Editing a minibinder against an RGS domain-containing protein

Target sequence: MTLAVRRGEENNPKNNLLEPNGPCDGEPTPTLEEIRSWGRSFDRLMRNSAGRKVFRDFLRCEYSEENILFWLACEELKNETNPDAVEEKARFIYEDYISILSPKEVSLDSRVREIVNRNMVDPTPHTFDEAQLQIYTLMHRDSYPRFVNSSLFKQLAQLNNNGNNGGGGSSAGTPTATQTGGRQESNA

Starting binder: MSPEEEIEIIIFEIFLALRRLGKGDLDPDEIEYIFDRLFRLIEKLPERIERLFRKRRGGGGGRDR

Modelled complex:
């Protein structure tokens, strides 16, 4: 029973989205149930390394990959304990994702950008917490619903016809697949 | 974003770049990189200053010559 990602007939293992990425990966291949849980919880998607890789590939196709890259860099900074490394990482994050010069600038409200700018005078592991939350919320509201409804995710989670009747009534009635990413019912 | 906010951001990023130059422990490649950033930041100011003038005149309504 393989729960591996179906990506077509890739001859090169490096092209598989859910394969371990070499000797330093350390993360096990996710089970089908773990993959399905990504469609029910953005937190579960973002906490799983394979989930982040798949979501990042989706974001790249939508030209918003910088959002998850920024988020990941902020997570890495939070774990840094050396003050000199904190300052250096904060500077790289700022220049890569916040600076008006950056081609990968993330979209921040003026209030949040002002907070980040003030924090850059004396960076800490929490320099970007407010921006990171804003970008997380943006991805959750905007990109995640489209991801859950994408053919990419549906094939990975085997939601297209798992059992072809999908447990009939329960599958047909479950909000997990049909409305997950589409929570923004434009009532308007 | 307003022209005022963009100008403030640009000025702040110039401040950060100058502050890094002032530390004095940089190799030539790092110094070149910082000067490139400074130049690119300064290049962004004229358009924002122009928009600020247009906003002040437009906001003022009938600006005389």

The site on this bilaterian protein ran from E87 to P123: helical residues such as R91, Y94, E95, R113, N117, M120 and V121, plus a loop carrying S99, I100 and L101. The binder met it with two helices. It had 65 residues, so every higher residue number below belongs to the target, and every edit is to the binder. Structures and binding outcomes alike were computed; nothing was measured. Each trial was built on, and compared with, the best design so far, called the template.

Trial 1. E13D+L16F+K23F+R37K. E13 had hydrogen-bonded to Y94, S99 and the I100 backbone, and L16 had rested on Y94 and M120. K23 had salt-bridged E87, and R37 had engaged E95, S99 and L101. Given these edits, the model expected greatly diminished binding. It could not place the binder reliably. Aspartate may have been too short for the bonds E13 made, though any of the edits could have contributed.

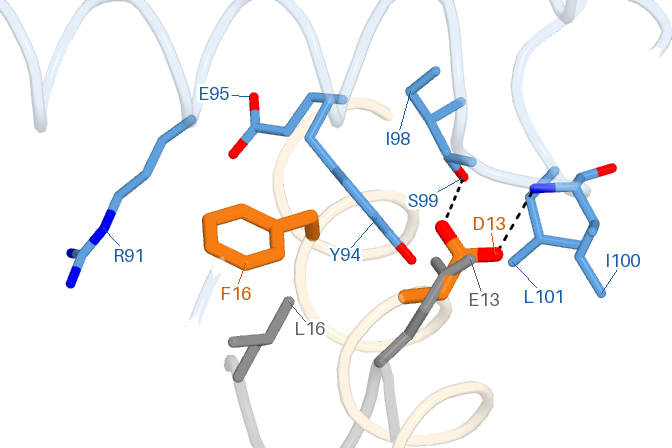
E13D and L16F near target Y94, S99 and I100, with old side chains gray, new ones orange and target residues blue. Each close-up shows one of several predicted models, with close polar atoms joined by dashes; the text goes by what most predictions agree on, which may be fewer bonds.

Trial 2. E5F+R19V+R20T+L41V. E5 had hydrogen-bonded to S110 and R19 to the V121 backbone; R20 had lain against R91, and L41 against L101. On a quick pass, the set seemed to hurt predicted binding badly. No dependable complex emerged. Losing hydrogen bonds while shortening the leucine plausibly outweighed any relief of the repulsion between R20 and R91.

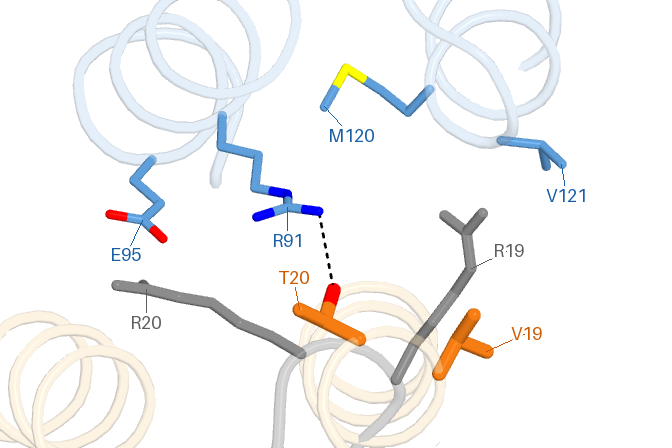
R20T and R19V beside target R91, E95, M120 and V121.

Trial 3. S2T+I9N+R20W+Y33H. S2 had made no lasting contact, I9 had leaned on R113, R20 had faced the similarly charged R91, and Y33 had hydrogen-bonded to E95. The mutant was classified as affinity-enhancing in the prediction and became the template. W20 lay against R91 and E95, N9 hydrogen-bonded to N117, H33 kept the E95 bond, and M1 reached R113. Replacing a repelled charge with a broad aromatic ring probably helped, but its share was not isolated.

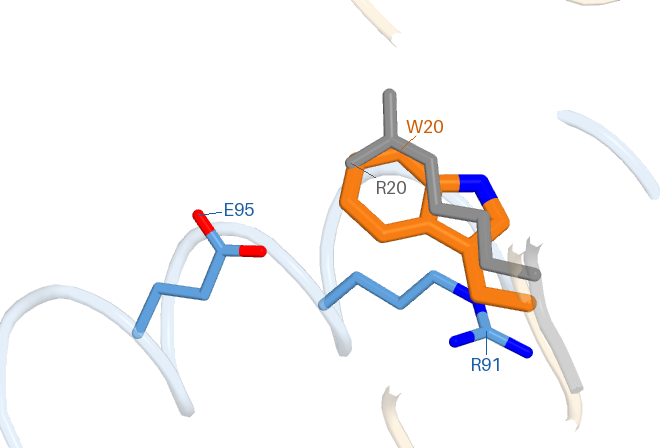
R20W beside target R91 and E95.

Trial 4. E13L+R40Y+L41H+R48F. E13 had hydrogen-bonded to S99 and the I100 backbone, and R40 to the L101 backbone. L41 had touched L101, and R48 had grazed I100. With these edits, the model expected much weaker binding. The binder found no trustworthy position. All the edits faced the target's loop, and leucine's side chain could not have replaced the hydrogen bonds of E13.

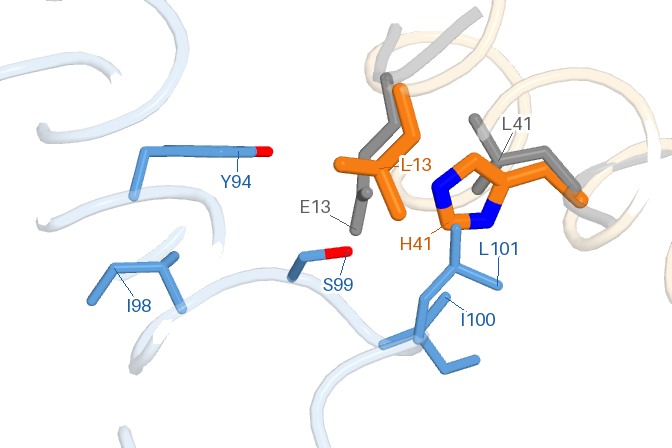
E13L and L41H, overlaid on the template's pose, near target S99, I100 and L101.

Trial 5. F12W+R19V+W20D+R48K. F12 had covered N117 and V121, R19 had bonded to the V121 backbone, W20 had met R91 and E95, and R48 had grazed I100. At first look, the set seemed binding-neutral in the model, and the template stayed. W12 touched N117 and R118, V19 and K48 held nothing steadily, and D20 sat near the equally negative E87. M1 lost R113, and N9 lost N117. The contacts did not explain why this cost so little.

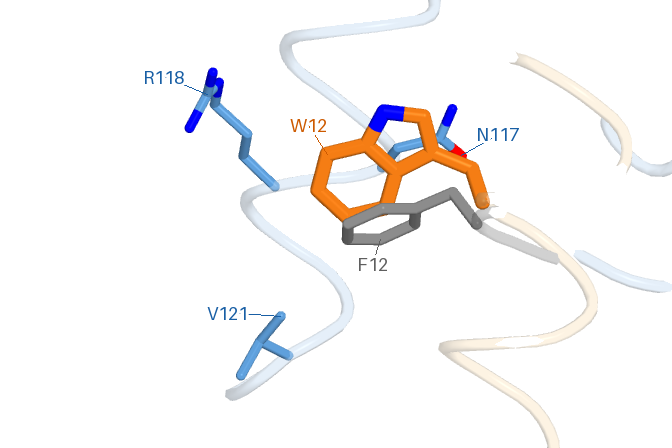
F12W beside target N117, R118 and V121.

Trial 6. F15W+R19K+L26N+R37M. F15 had skimmed V121, R19 had bonded to its backbone, and L26 had been free of the target. R37 had salt-bridged E95, hydrogen-bonded to S99 and touched L101. The predicted classification was affinity-enhancing, and this mutant became the template. The binder settled in a different position: W15 rested on V121, K19 bonded to the M120 and V121 backbones, F12 gained M120, and N26 brushed R91. M37 lay along E95 and L101. Fuller nonpolar contact may have repaid the lost salt bridge.

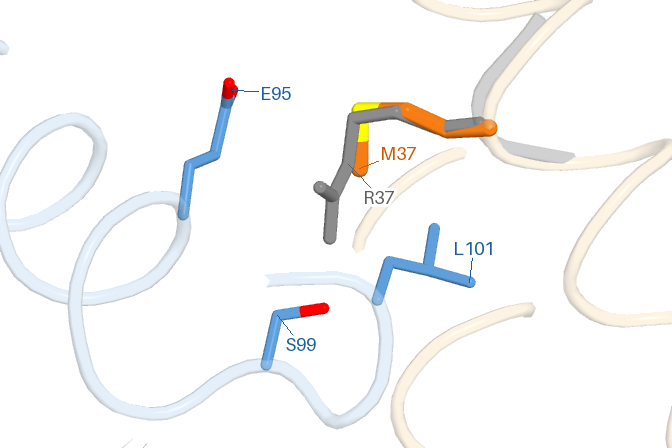
R37M beside target E95, S99 and L101.

Trial 7. I7V+W15Y+M37I+F53R. I7 and F53 had not engaged the target; W15 had covered V121, and M37 had spanned E95 and L101. Given these edits, the model expected essentially unaltered binding, so the template stayed. Y15 only grazed V121, I37 kept just L101, and F12 and K19 lost M120. V7 and R53 remained uninvolved. The lost contacts were apparently dispensable in this combination.

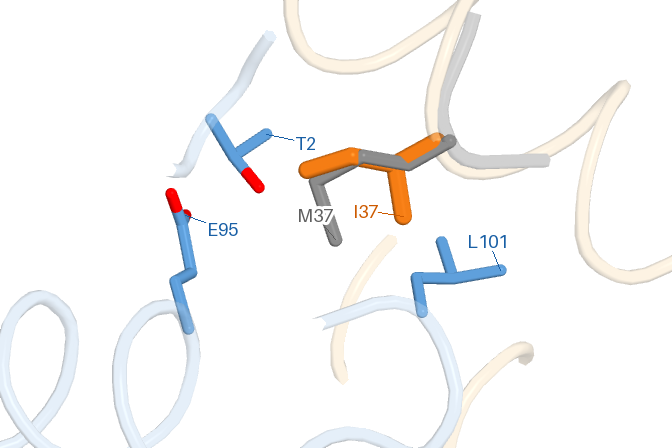
M37I beside target E95 and L101.

Trial 8. N9W+L16F+K19D+N26F. N9 had met R113 and N117, L16 had rested on Y94 and M120, K19 had bonded to the M120 and V121 backbones, and N26 had brushed R91. A quick pass suggested serious harm to predicted binding. The binder moved, with W9 against I100, E105 and R113, and F16 trading Y94 for R91. D19 and F26 held nothing, W15 lost V121, and L41 lost I100. The larger rings may have displaced the helix, and aspartate could not donate bonds to backbone carbonyls.

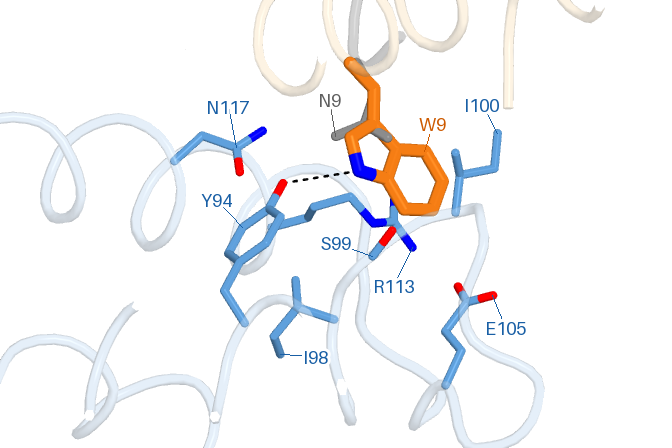
N9W among target I100, E105, R113 and N117.

Trial 9. E5V+I10V+E13L+N26V. E5 had bonded to S110, I10 had touched I100, E13 had bonded to S99 and the I100 backbone, and N26 had brushed R91. The model classed the mutant as strongly affinity-reducing. Its placement was too uncertain to read contacts. As in trial 4, removing the E13 carboxylate was a likely cause, here alongside the loss of the E5 bond.

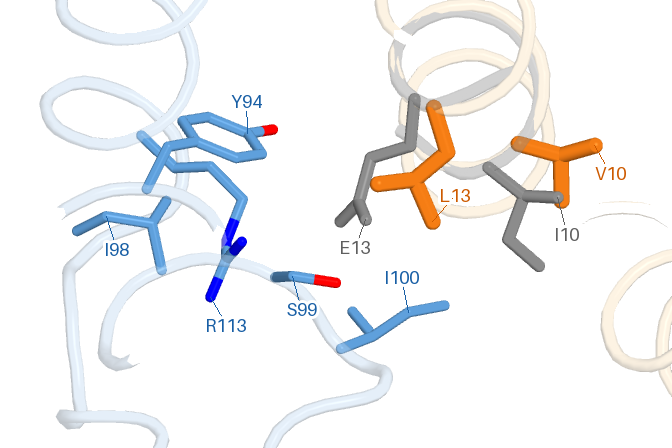
E13L and I10V, overlaid on the template's pose, near target Y94, S99 and I100.

Trial 10. E5N+I10Q+K19S+L41I. E5 had bonded to S110, and K19 to the M120 and V121 backbones. I10 had touched I100, and L41 both I100 and L101. For this set, the model expected sharply diminished binding. No convincing arrangement was found, even with E13 intact. Polar glutamine and β-branched isoleucine perhaps fitted the loop's greasy side chains poorly, while the shorter residues at 5 and 19 lacked reach.

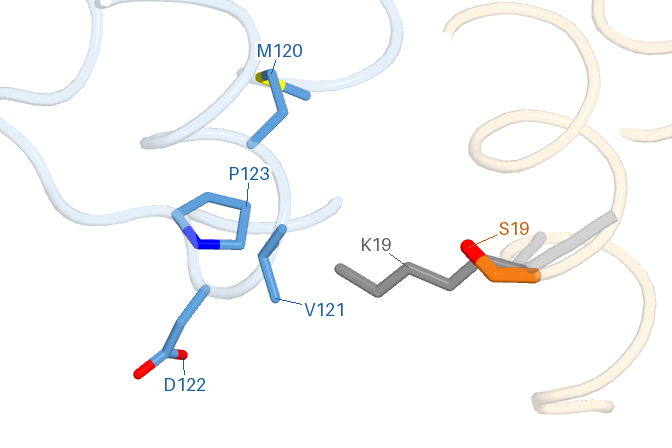
K19S near target M120, V121, D122 and P123.

Trial 11. N9V+W15R+W20D+I34E. N9 had touched R113 and bonded to N117, W15 had covered V121, W20 had met R91 and E95, and I34 had grazed R91. At first look, the edits seemed to hurt modelled binding severely. V9 touched I100 and R113 without the N117 bond, R15 disengaged, and E34 still only grazed R91. D20 salt-bridged R91, F12 gained Y94 and L16 gained R91, but M1 lost R113 and K19 lost M120. Since W20D had been tolerated in trial 5, the other edits or their combination were more likely responsible.

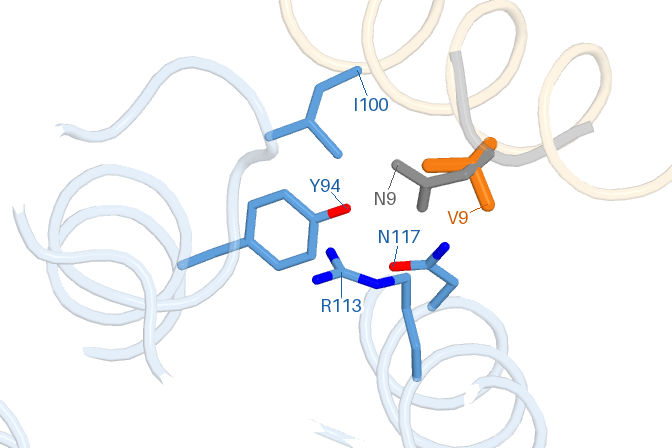
N9V among target Y94, I100, R113 and N117.

Trial 12. E5Q+F12Y+E30D+I34Q. E5 had bonded to S110, F12 had covered N117 and M120, E30 had salt-bridged R91, and I34 had grazed it. The computed classification was affinity-reducing. D30 kept the salt bridge and Q34 bonded to E95, but Q5 hardly reached S110 and Y12 lost M120. W20 swapped E95 for E87, and binder E8 came near the negative E114. That repulsion and the lost S110 bond may have tipped the balance.

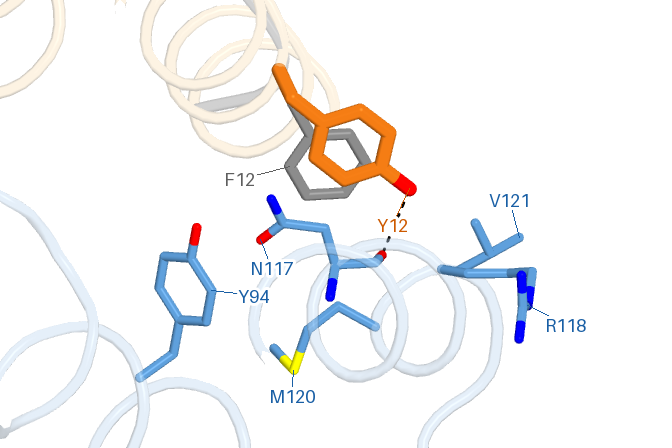
F12Y near target N117, M120 and V121.

Trial 13. I10Q+E13D+L16D+K23E. I10 had touched I100, E13 had bonded to the loop, L16 had rested on Y94 and M120, and K23 had paired with E87. Given these edits, the model expected far poorer binding. It gave no reliable docking. The set probably put charge on a nonpolar patch, shortened the reach to the loop, and turned attraction to E87 into repulsion.

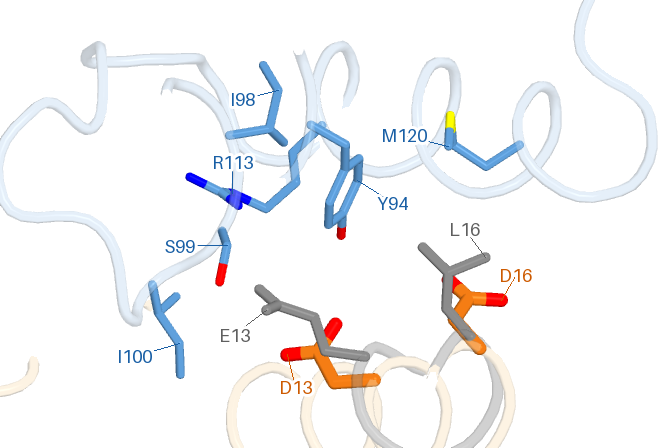
E13D and L16D, overlaid on the template's pose, near target Y94, S99, I100 and M120.

Trial 14. N26K+M37L+R40Y+L41N. N26 had brushed R91, M37 had spanned E95 and L101, R40 had bonded to the L101 backbone, and L41 had covered I100 and L101. On a quick pass, predicted binding seemed heavily impaired. K26 held nothing, L37 kept only E95, and Y40 and N41 touched only L101, without the backbone bond. I100 gained N9 but lost K44, and binder E30 neared the negative E88. The second helix had likely loosened its hold on the loop.

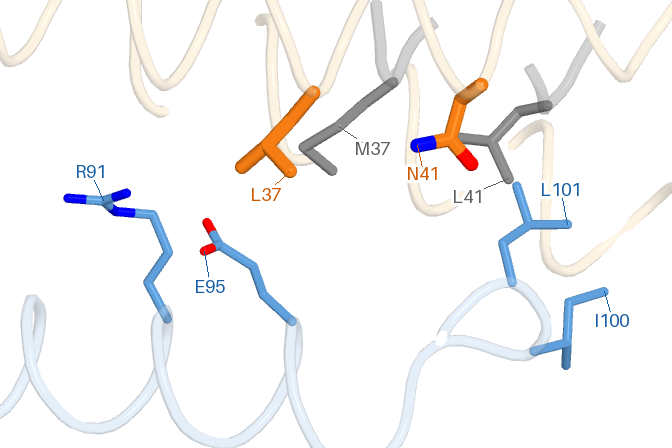
M37L and L41N near target E95, I100 and L101.

Trial 15. E13Y+W20E+K23S+R40Y. E13 and R40 had hydrogen-bonded to the loop, W20 had met R91 and E95, and K23 had salt-bridged E87. The mutant was predicted to be strongly affinity-reducing. The complex could not be modelled with confidence. Tyrosines probably could not reproduce the loop bonds from either helix, and serine could not replace the salt bridge.

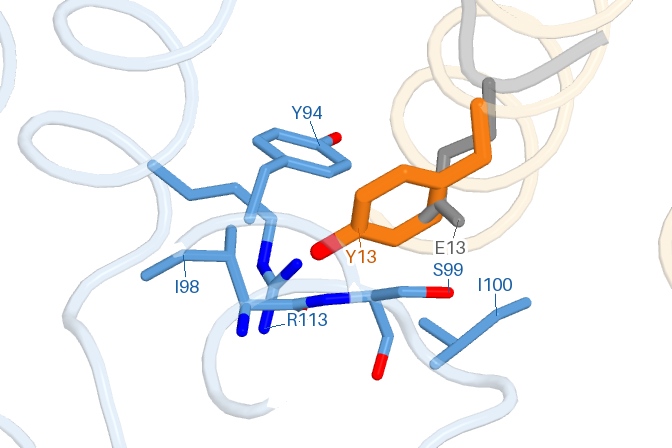
E13Y, overlaid on the template's pose, near target Y94, S99 and I100.

Trial 16. N9D+W20F+R40H+L41N. N9 had bonded to N117, W20 had met R91 and E95, R40 had bonded to the L101 backbone, and L41 had covered I100 and L101. With these edits, the model expected binding to fall steeply. The binder had no well-defined position. As in trial 14, changing 40 and 41 together was a plausible cause, so little could be concluded about W20F.

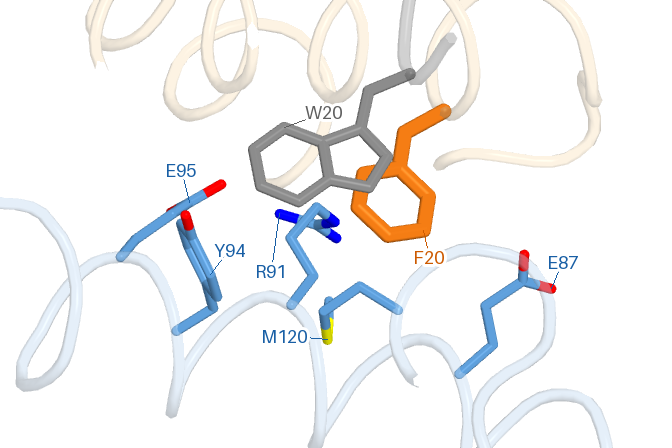
W20F near target E87, R91 and E95.

Trial 17. L16V+K19R+H33Q+R40E. L16 had rested on Y94 and M120. K19 had bonded to the M120 and V121 backbones, H33 to E95, and R40 to the L101 backbone. At first look, the set seemed very damaging to predicted binding. The binder was repositioned: V16 traded Y94 for N117, and W20 gained M120. R19 and E40 touched V121 and L101 without hydrogen bonds, and Q33 only skimmed E95. M1, E5 and N9 lost their respective contacts with R113, S110 and N117. Arginine at 19 had served in earlier templates, which pointed more toward the other edits.

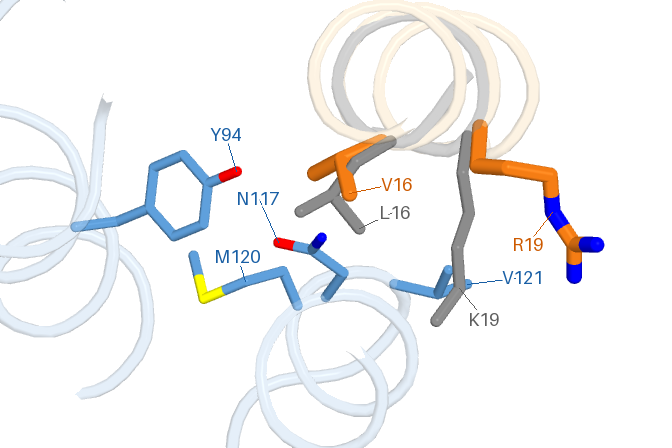
K19R and L16V near target Y94, M120 and V121, with the template overlaid on the new pose.

The best design was that of trial 6, carrying S2T+I9N+F15W+R19K+R20W+L26N+Y33H+R37M. It had a confidently modelled interface and was predicted to bind better than the start.

Final binder: MTPEEEIENIIFEIWLALKWLGKGDNDPDEIEHIFDMLFRLIEKLPERIERLFRKRRGGGGGRDR

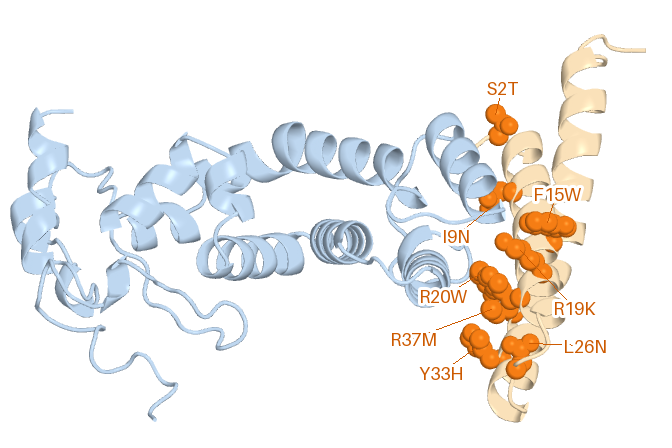
The whole final complex, with the target pale blue, the binder pale orange and side chains that differ from the start as orange spheres.

Because edits always came in groups, the preferences of single positions remain inferences. The predictions favored holding the target's S99–L101 loop from both helices: glutamate at 13 and arginine at 40 for hydrogen bonds, and isoleucine at 10 and leucine at 41 for nonpolar contact. They also favored a mid-sized leucine at 16 against Y94 and M120, and glutamate at 5 for S110. Every set that altered one of these positions had weaker predicted binding.

Around that core, the predictions favored asparagine at 9 for N117, aromatics at 12 and 15 near M120 and V121, and lysine at 19 for their backbones. The charged stretch suited tryptophan at 20 over R91 and E95, histidine at 33 for E95, and an uncharged methionine at 37. K23 and E30 supplied opposite charges for E87 and R91, although K23 was only ever changed together with E13. Positions 12, 15, 19, 20 and 37 tolerated some substitutions. The predictions argued against shortening or removing the groups that bond to the loop, putting polar residues against its nonpolar side chains, and changing the size or polarity of L16.